Our target was a putative pre-16S rRNA nuclease from Alcaligenaceae: MKEIRYLAFDFGLKKIGVAVGDSLLRHARPLSTLISETKQRRFEQVEAILNEWQPDQVIVGLPLTLDGEEQAASMHARRFANQLHGRYGLEVILVEEQNSSMEAQQLIRHLKQVDARQARRFSDEDDAVAAAIILQRHLDGLTS

Our starting design was a 64-residue minibinder: PDPAWLARFSPEDQRELRRALRRAERRGRTNPDARRSVERFNRRARHYSAQELLTKLQKIAQLQ

Predicted complex (target, then binder):
Amino acid sequence: MKEIRYLAFDFGLKKIGVAVGDSLLRHARPLSTLISETKQRRFEQVEAILNEWQPDQVIVGLPLTLDGEEQAASMHARRFANQLHGRYGLEVILVEEQNSSMEAQQLIRHLKQVDARQARRFSDEDDAVAAAIILQRHLDGLTS
Amino acid sequence: PDPAWLARFSPEDQRELRRALRRAERRGRTNPDARRSVERFNRRARHYSAQELLTKLQKIAQLQ
């Protein structure tokens, strides 16, 4: 049971939520939201965070409809995952997600009631919280 | 020698973290996965709370 470090991305055309976690702590944490105007700036920011954290595996959310069907956002997420693999040689895992933004807003509301310091850190970054929810689902599915 | 990230914590937390680090390092003498985890741990320790660091170090020390 060795340590595996993860970065997770909640991909969007304008914003990418980022979270980090590992197989030892099994706890996902929101990290940041990347905002970029161009594809070039997007991958400069992504490359910087990959160099910072040196993950072993990468998670990309696959946003499905409530009926479990793919949508335009799903195609964008798959393209992003393919670009991470092609550009950086990373092992990328697609994790199906539904309503992750709504869950992120609910979690932020809960954190404000329990831990103001952590809520303050991420109060404006529901995309990073959505990435953490996606990663936490993956971590919860790991066998020891 | 103590790693630089240790100085950021209270003296009580420093003592606990130092003990946990030494145990994880000892496991790393005979377990390559533990050795790798300790090496990676030191580079990123600044991003974690004292409790998170203690938990990680304890799990590294228990690697089979």

The site brought together the target's first residues, M1, K2 and E3, the hydrophobic L24 and L25, and the stretch from N51 to D56, with R5, D22 and R29 contributed by strands. The binder faced it mainly with its third and fourth helices. Every structure and outcome here was computed, and nothing was measured experimentally. Each round was compared with the parent sequence, meaning the best design up to that point.

## Round 1: positions 47, 52 and 60

We began with H to W at position 47, E to S at 52 and I to K at 60. The binder's H47 had hydrogen-bonded to target R29 and E52 and rested against W53, while the other two only grazed the target.

The combination was predicted to be strongly unfavorable for binding. No reliable complex emerged, and the loss could not be assigned to one mutation.

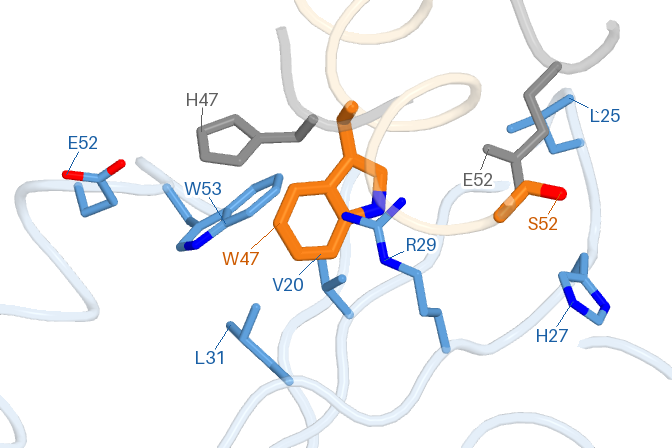
H to W at 47 and E to S at 52 are overlaid on the parent's pose near target R29, E52 and W53, with old side chains gray, new ones orange and target residues blue. These views use one predicted model apiece and draw its polar contacts as dashes; the discussion ignores those that don't recur across predictions.

## Round 2: position 33

Next came D to A at position 33, where the third helix touched target K2. The computed effect on binding was a reduction. The variant's placement was uncertain, but a negative charge near that lysine may have been useful.

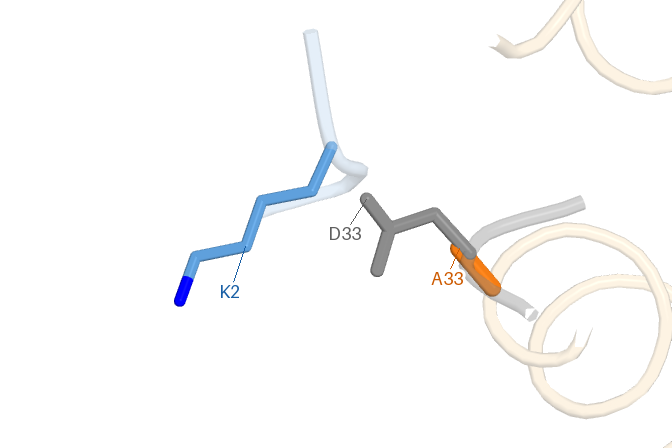
D to A at position 33, beside target K2.

## Round 3: position 55

In the fourth helix, T to V at position 55 altered a residue lying against target L25. According to the model, this likely diminished binding. Valine might seem a natural partner for leucine, and there was no dependable structure to explain the result.

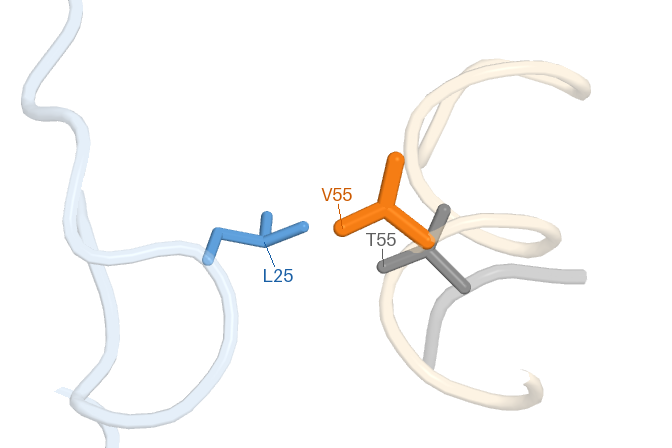
T to V at position 55, beside target L25.

## Round 4: position 47

H to Y at position 47 replaced the histidine that met target R29, E52 and W53. Predicted affinity slipped. The binding geometry was unresolved, though the larger ring may have been hard to accommodate.

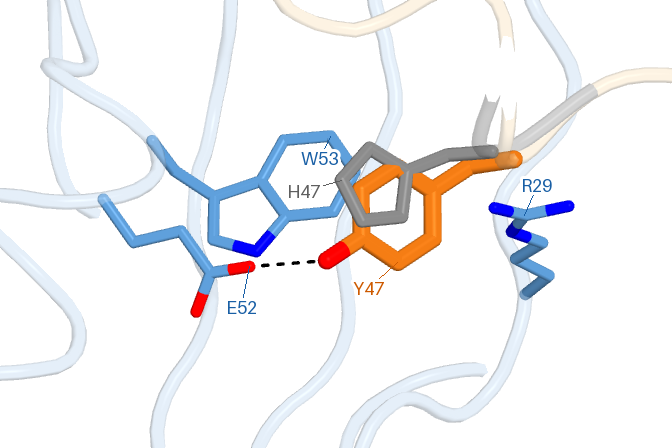
H to Y at position 47, with target R29, E52 and W53.

## Round 5: position 63

Near the binder's tail, L to F at position 63 changed a leucine that only brushed target M1 and L24. The mutation was predicted to be favorable, and it entered the parent sequence.

F63 settled against target M1, K2 and L24, and binder R40 gained a salt bridge to target E3, although two hydrogen bonds to the target's backbone disappeared. The broad ring probably covered surface that leucine could hardly reach.

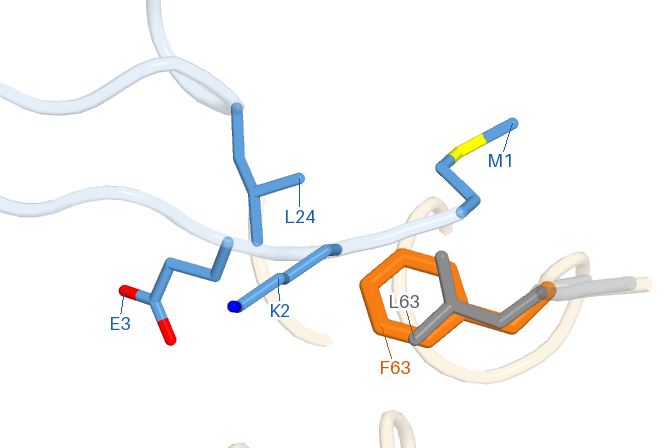
L to F at position 63, with target M1, K2, E3 and L24.

## Round 6: position 47

H to Y at position 47 returned on the new parent, whose histidine had the same partners as before. The modelled effect was again a reduction in binding. Tyrosine stayed against target W53 but lost the hydrogen bonds to R29 and E52, a plausible source of the cost.

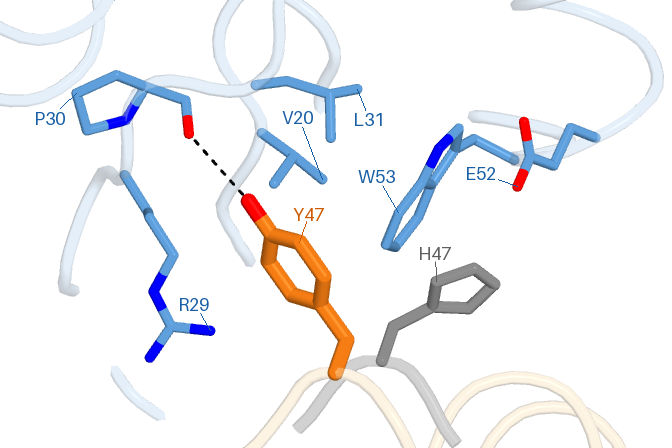
H to Y at position 47, among target R29, L31, E52 and W53.

## Round 7: positions 44, 47 and 56

This round combined R to N at position 44, H to Y at 47 and K to F at 56. Binder R44 had touched target W53 and the E52 backbone, close to the positive R5. H47 had its usual partners, and K56 had formed salt bridges with target E3 and D22 while touching L25.

The model indicated that binding was likely much enhanced, and all three mutations were carried forward.

N44 kept the old contacts and hydrogen-bonded to target R5. Y47 held on to target R29 and W53, while F56 lay across E3, D22, L24 and L25. Relief of charge repulsion and broader hydrophobic packing may have outweighed the lost salt bridges. We could not credit any one mutation, and tyrosine alone had twice fared worse.

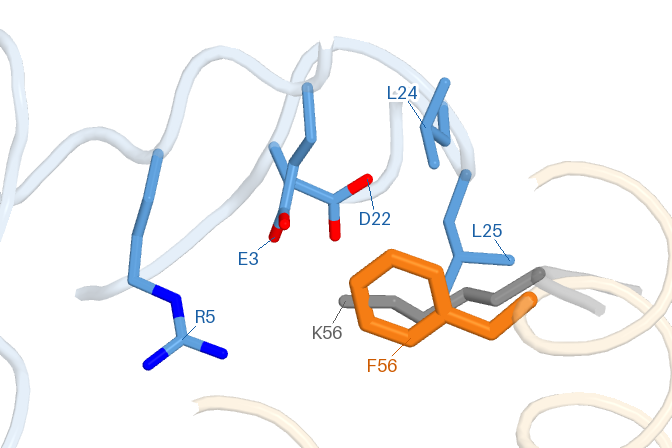
K to F at position 56, with target E3, D22, L24 and L25.

## Round 8: position 36

R to K at position 36 exchanged a salt-bridge partner of target D56. Predicted affinity was roughly preserved, and the parent sequence kept arginine. Lysine made the same bridge, suggesting that charge mattered more than shape here.

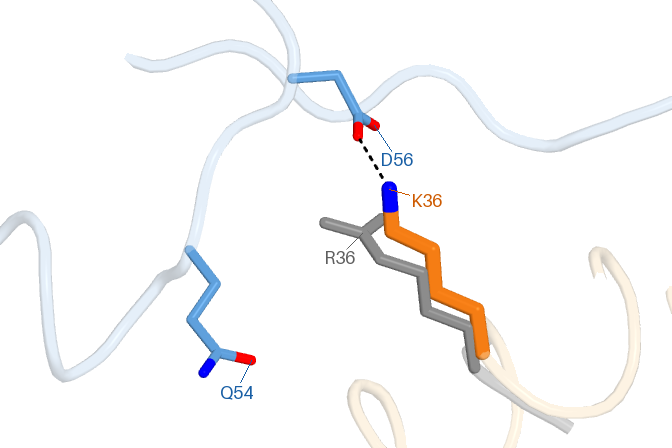
R to K at position 36, near target Q54 and D56.

## Round 9: position 41

F to D at position 41 replaced a third-helix ring that scarcely reached target R5. This was computed to be highly unfavorable for binding.

Aspartate did form a salt bridge with R5, but binder S37 lost its hold on target E3, and R43 its bond to target N51. The new attraction may have drawn the helix away from other partners.

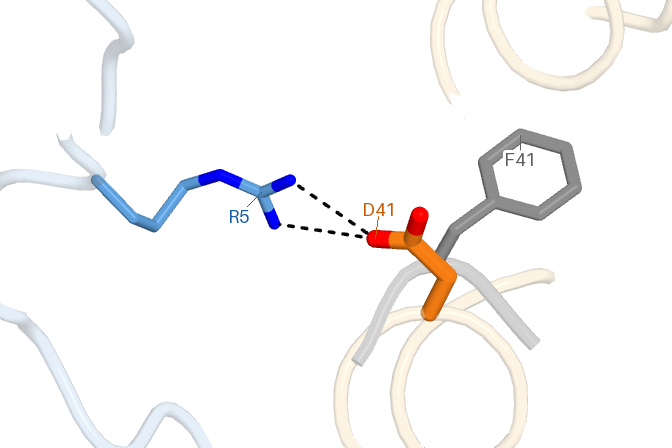
F to D at position 41, beside target R5.

## Round 10: positions 33, 36 and 64

Here we had D to L at position 33, R to E at 36 and Q to H at 64. The old residues had, respectively, touched target K2, paired with D56 and grazed M1. The predicted effect was a large reduction in binding.

L33 only skimmed target M1, and the other two found no lasting partner. Putting an acid near target D56 was a plausible culprit, though it was never tested alone.

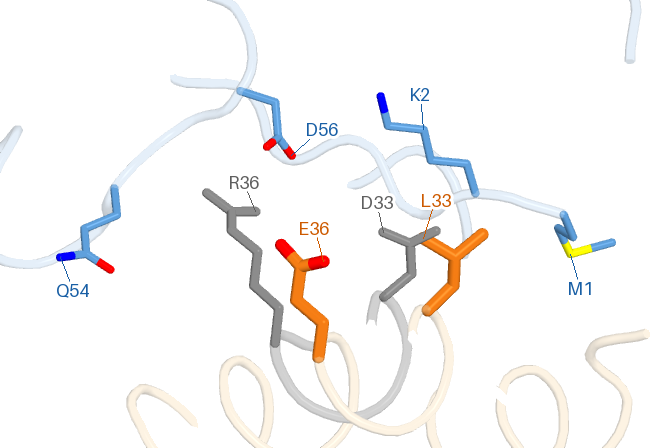
D to L at 33 and R to E at 36, with target M1, K2 and D56.

## Round 11: positions 40, 43 and 52

The mutations were R to Q at position 40, R to N at 43 and E to F at 52. Binder R40 had bridged target E3 and D56, and R43 had bonded to the backbone of target N51 and E52. The binder's own E52 had touched target L25 and paired with R29.

By the model's account, binding likely fell sharply. No trustworthy pose remained, perhaps because several salt bridges were removed at once.

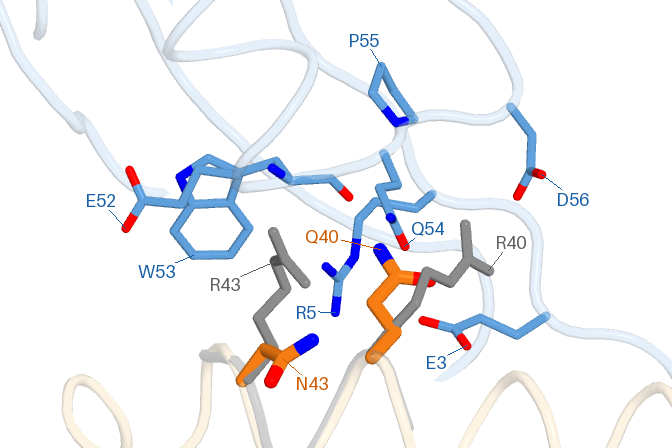
R to Q at 40 and R to N at 43, overlaid on the parent's pose near target E3, E52 and D56.

## Round 12: position 37

S to K at position 37 replaced a serine hydrogen-bonded to target E3. Expected affinity dropped steeply, and the binder could not be placed with confidence. Despite its complementary charge, lysine may have been too long for this spot.

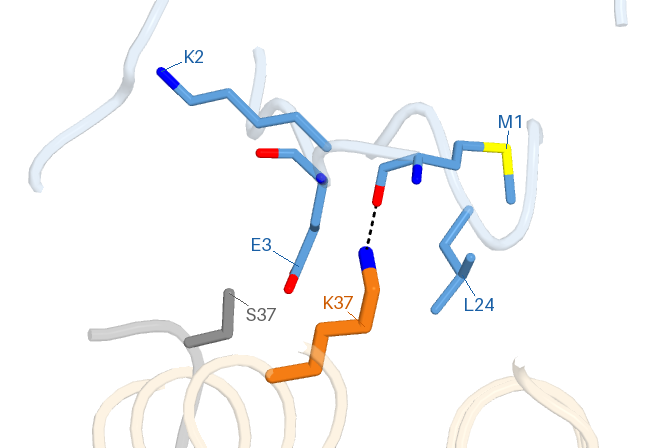
S to K at position 37, near target K2 and E3.

## Round 13: positions 33, 36 and 48

D to S at position 33 and R to M at 36 changed the partners of target K2 and D56. With them came Y to Q at 48, a loop residue nestled against target L25, R29 and W53.

The set was predicted to be very unfavorable. Without a credible complex, we could only suspect the combined loss of charges and aromatic packing.

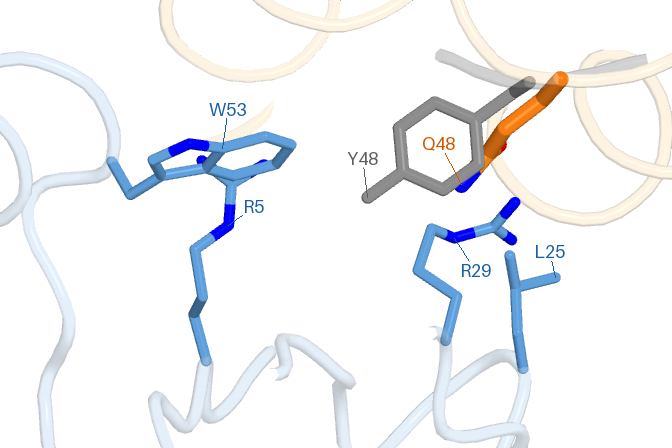
Y to Q at position 48, overlaid on the parent's pose near target L25, R29 and W53.

## Round 14: positions 33, 44 and 63

We then saw D to E at position 33, N to V at 44 and F to M at 63. D33 had touched target K2, N44 had engaged R5, E52 and W53, and F63 had covered M1 through E3 and L24. The computed effect on binding was a severe reduction.

E33 kept its contact, but V44 retained only packing against target W53, and M63 made just glancing contact. Lost hydrogen bonds and the missing ring could both have contributed.

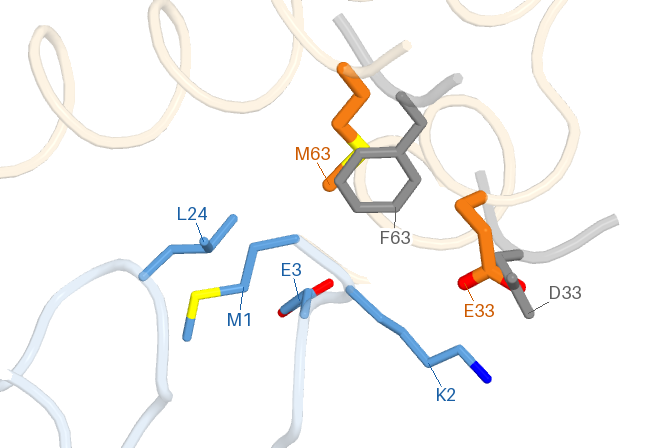
F to M at 63 and D to E at 33, with target M1, K2, E3 and L24.

## Round 15: position 40

R to S at position 40 changed only the arginine linking target E3, D56 and the Q54 backbone. The model suggested greatly diminished binding. Serine hydrogen-bonded to target R5 but reached neither acid, so arginine's salt bridges apparently more than repaid its closeness to R5.

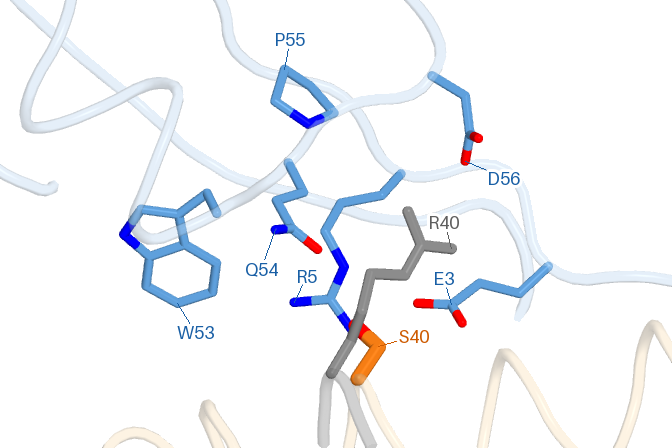
R to S at position 40, with target E3, R5, Q54 and D56.

## Round 16: positions 40, 59 and 60

R to A at position 40 came with K to W at 59 and I to F at 60. R40 had spanned the same acids, while K59 had leaned on target L24 and I60 had grazed it.

Predicted affinity plunged, and no clear binding arrangement emerged. Given the serine result, losing R40 might have been enough.

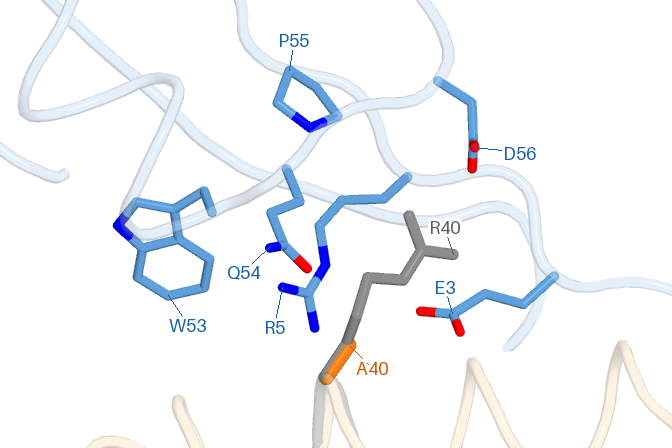
R to A at position 40, overlaid on the parent's pose near target E3, R5 and D56.

## Round 17: position 63

F to R at position 63 replaced the ring covering the target's first residues and L24. This was modelled as strongly unfavorable, with no well-defined complex. Arginine probably suited the nonpolar surface poorly and may have repelled target K2.

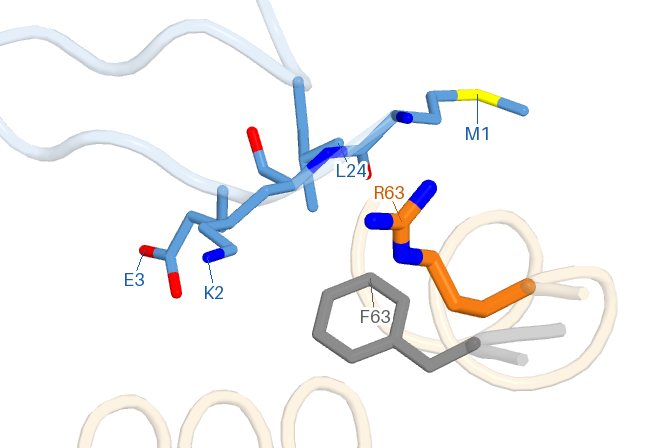
F to R at position 63, with target M1, K2, E3 and L24.

## Round 18: position 41

F to A at position 41 removed the ring that lightly touched target R5. The predicted effect on binding was an improvement, and alanine joined the parent sequence.

A41 hardly touched R5 either, while binder R36 gained a hydrogen bond to the target's Q54 backbone. A small, uncharged residue may have let the helix settle, though the local contacts explained little.

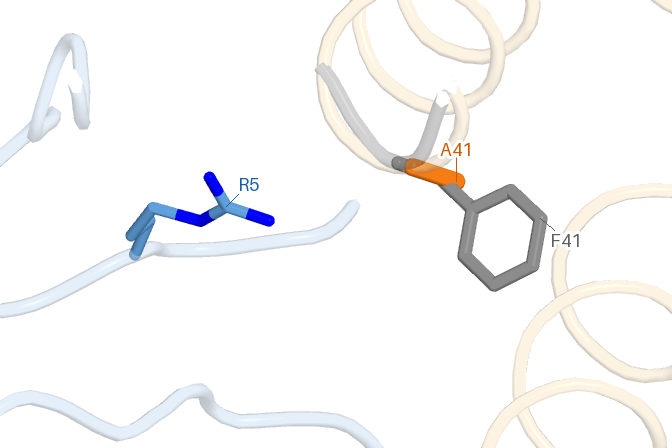
F to A at position 41, beside target R5.

## Round 19: position 63

F to Y at position 63 added a hydroxyl to the ring against target M1, K2, E3 and L24. In the model this likely had little effect on binding, and phenylalanine stayed. Tyrosine touched target K2 and hydrogen-bonded to the E3 backbone, apparently offsetting reduced packing.

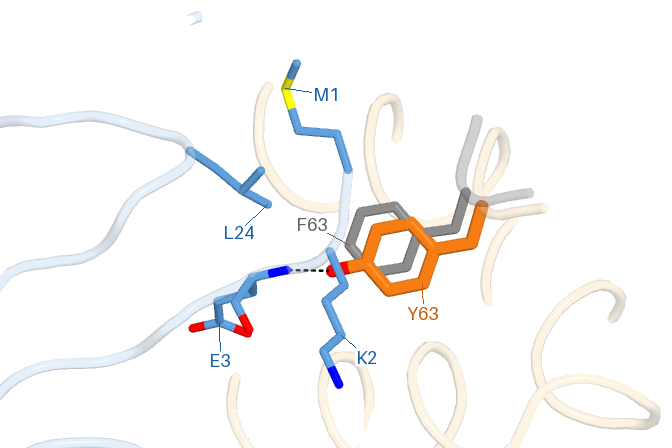
F to Y at position 63, with target M1, K2, E3 and L24.

## What the predictions favored

The best design overall was this one: PDPAWLARFSPEDQRELRRALRRAERRGRTNPDARRSVERANRNARYYSAQELLTFLQKIAQFQ

It carried F to A at position 41, R to N at 44, H to Y at 47, K to F at 56 and L to F at 63. Its interface was confidently modelled, and its predicted binding was far better than that of the start.

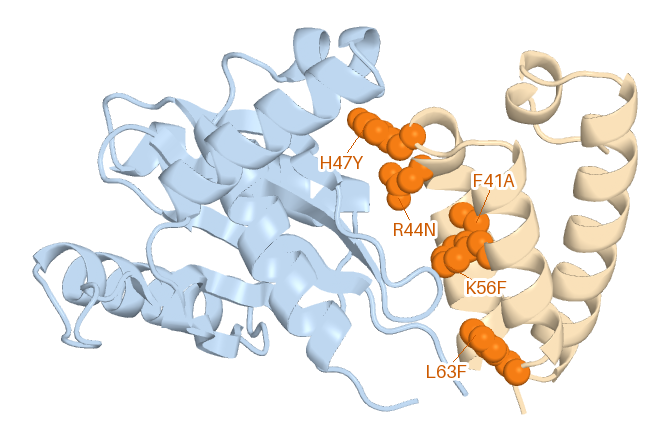
The final complex, with the target pale blue, the binder pale orange and side chains that differ from the start as orange spheres.

Along the binder's third helix, the predictions favored a polar network: arginine at 40 spanning target E3 and D56, a positive residue at 36, serine at 37 and aspartate at 33. Alanine was preferred at 41. Asparagine at 44 suited target R5, although its support came jointly with Y47 and F56.

Beyond that helix, they favored aromatic packing around target L24 and L25, with Y48 and F56 in the best design, threonine retained at 55, and phenylalanine or tyrosine at 63 against the target's first residues.

They argued against shortening R40, placing lysine at 37 or arginine at 63, introducing aspartate at 41, or swapping histidine for tyrosine at 47 on its own. On this surface, a new salt bridge was no guarantee of better predicted binding when neighboring contacts were lost with it.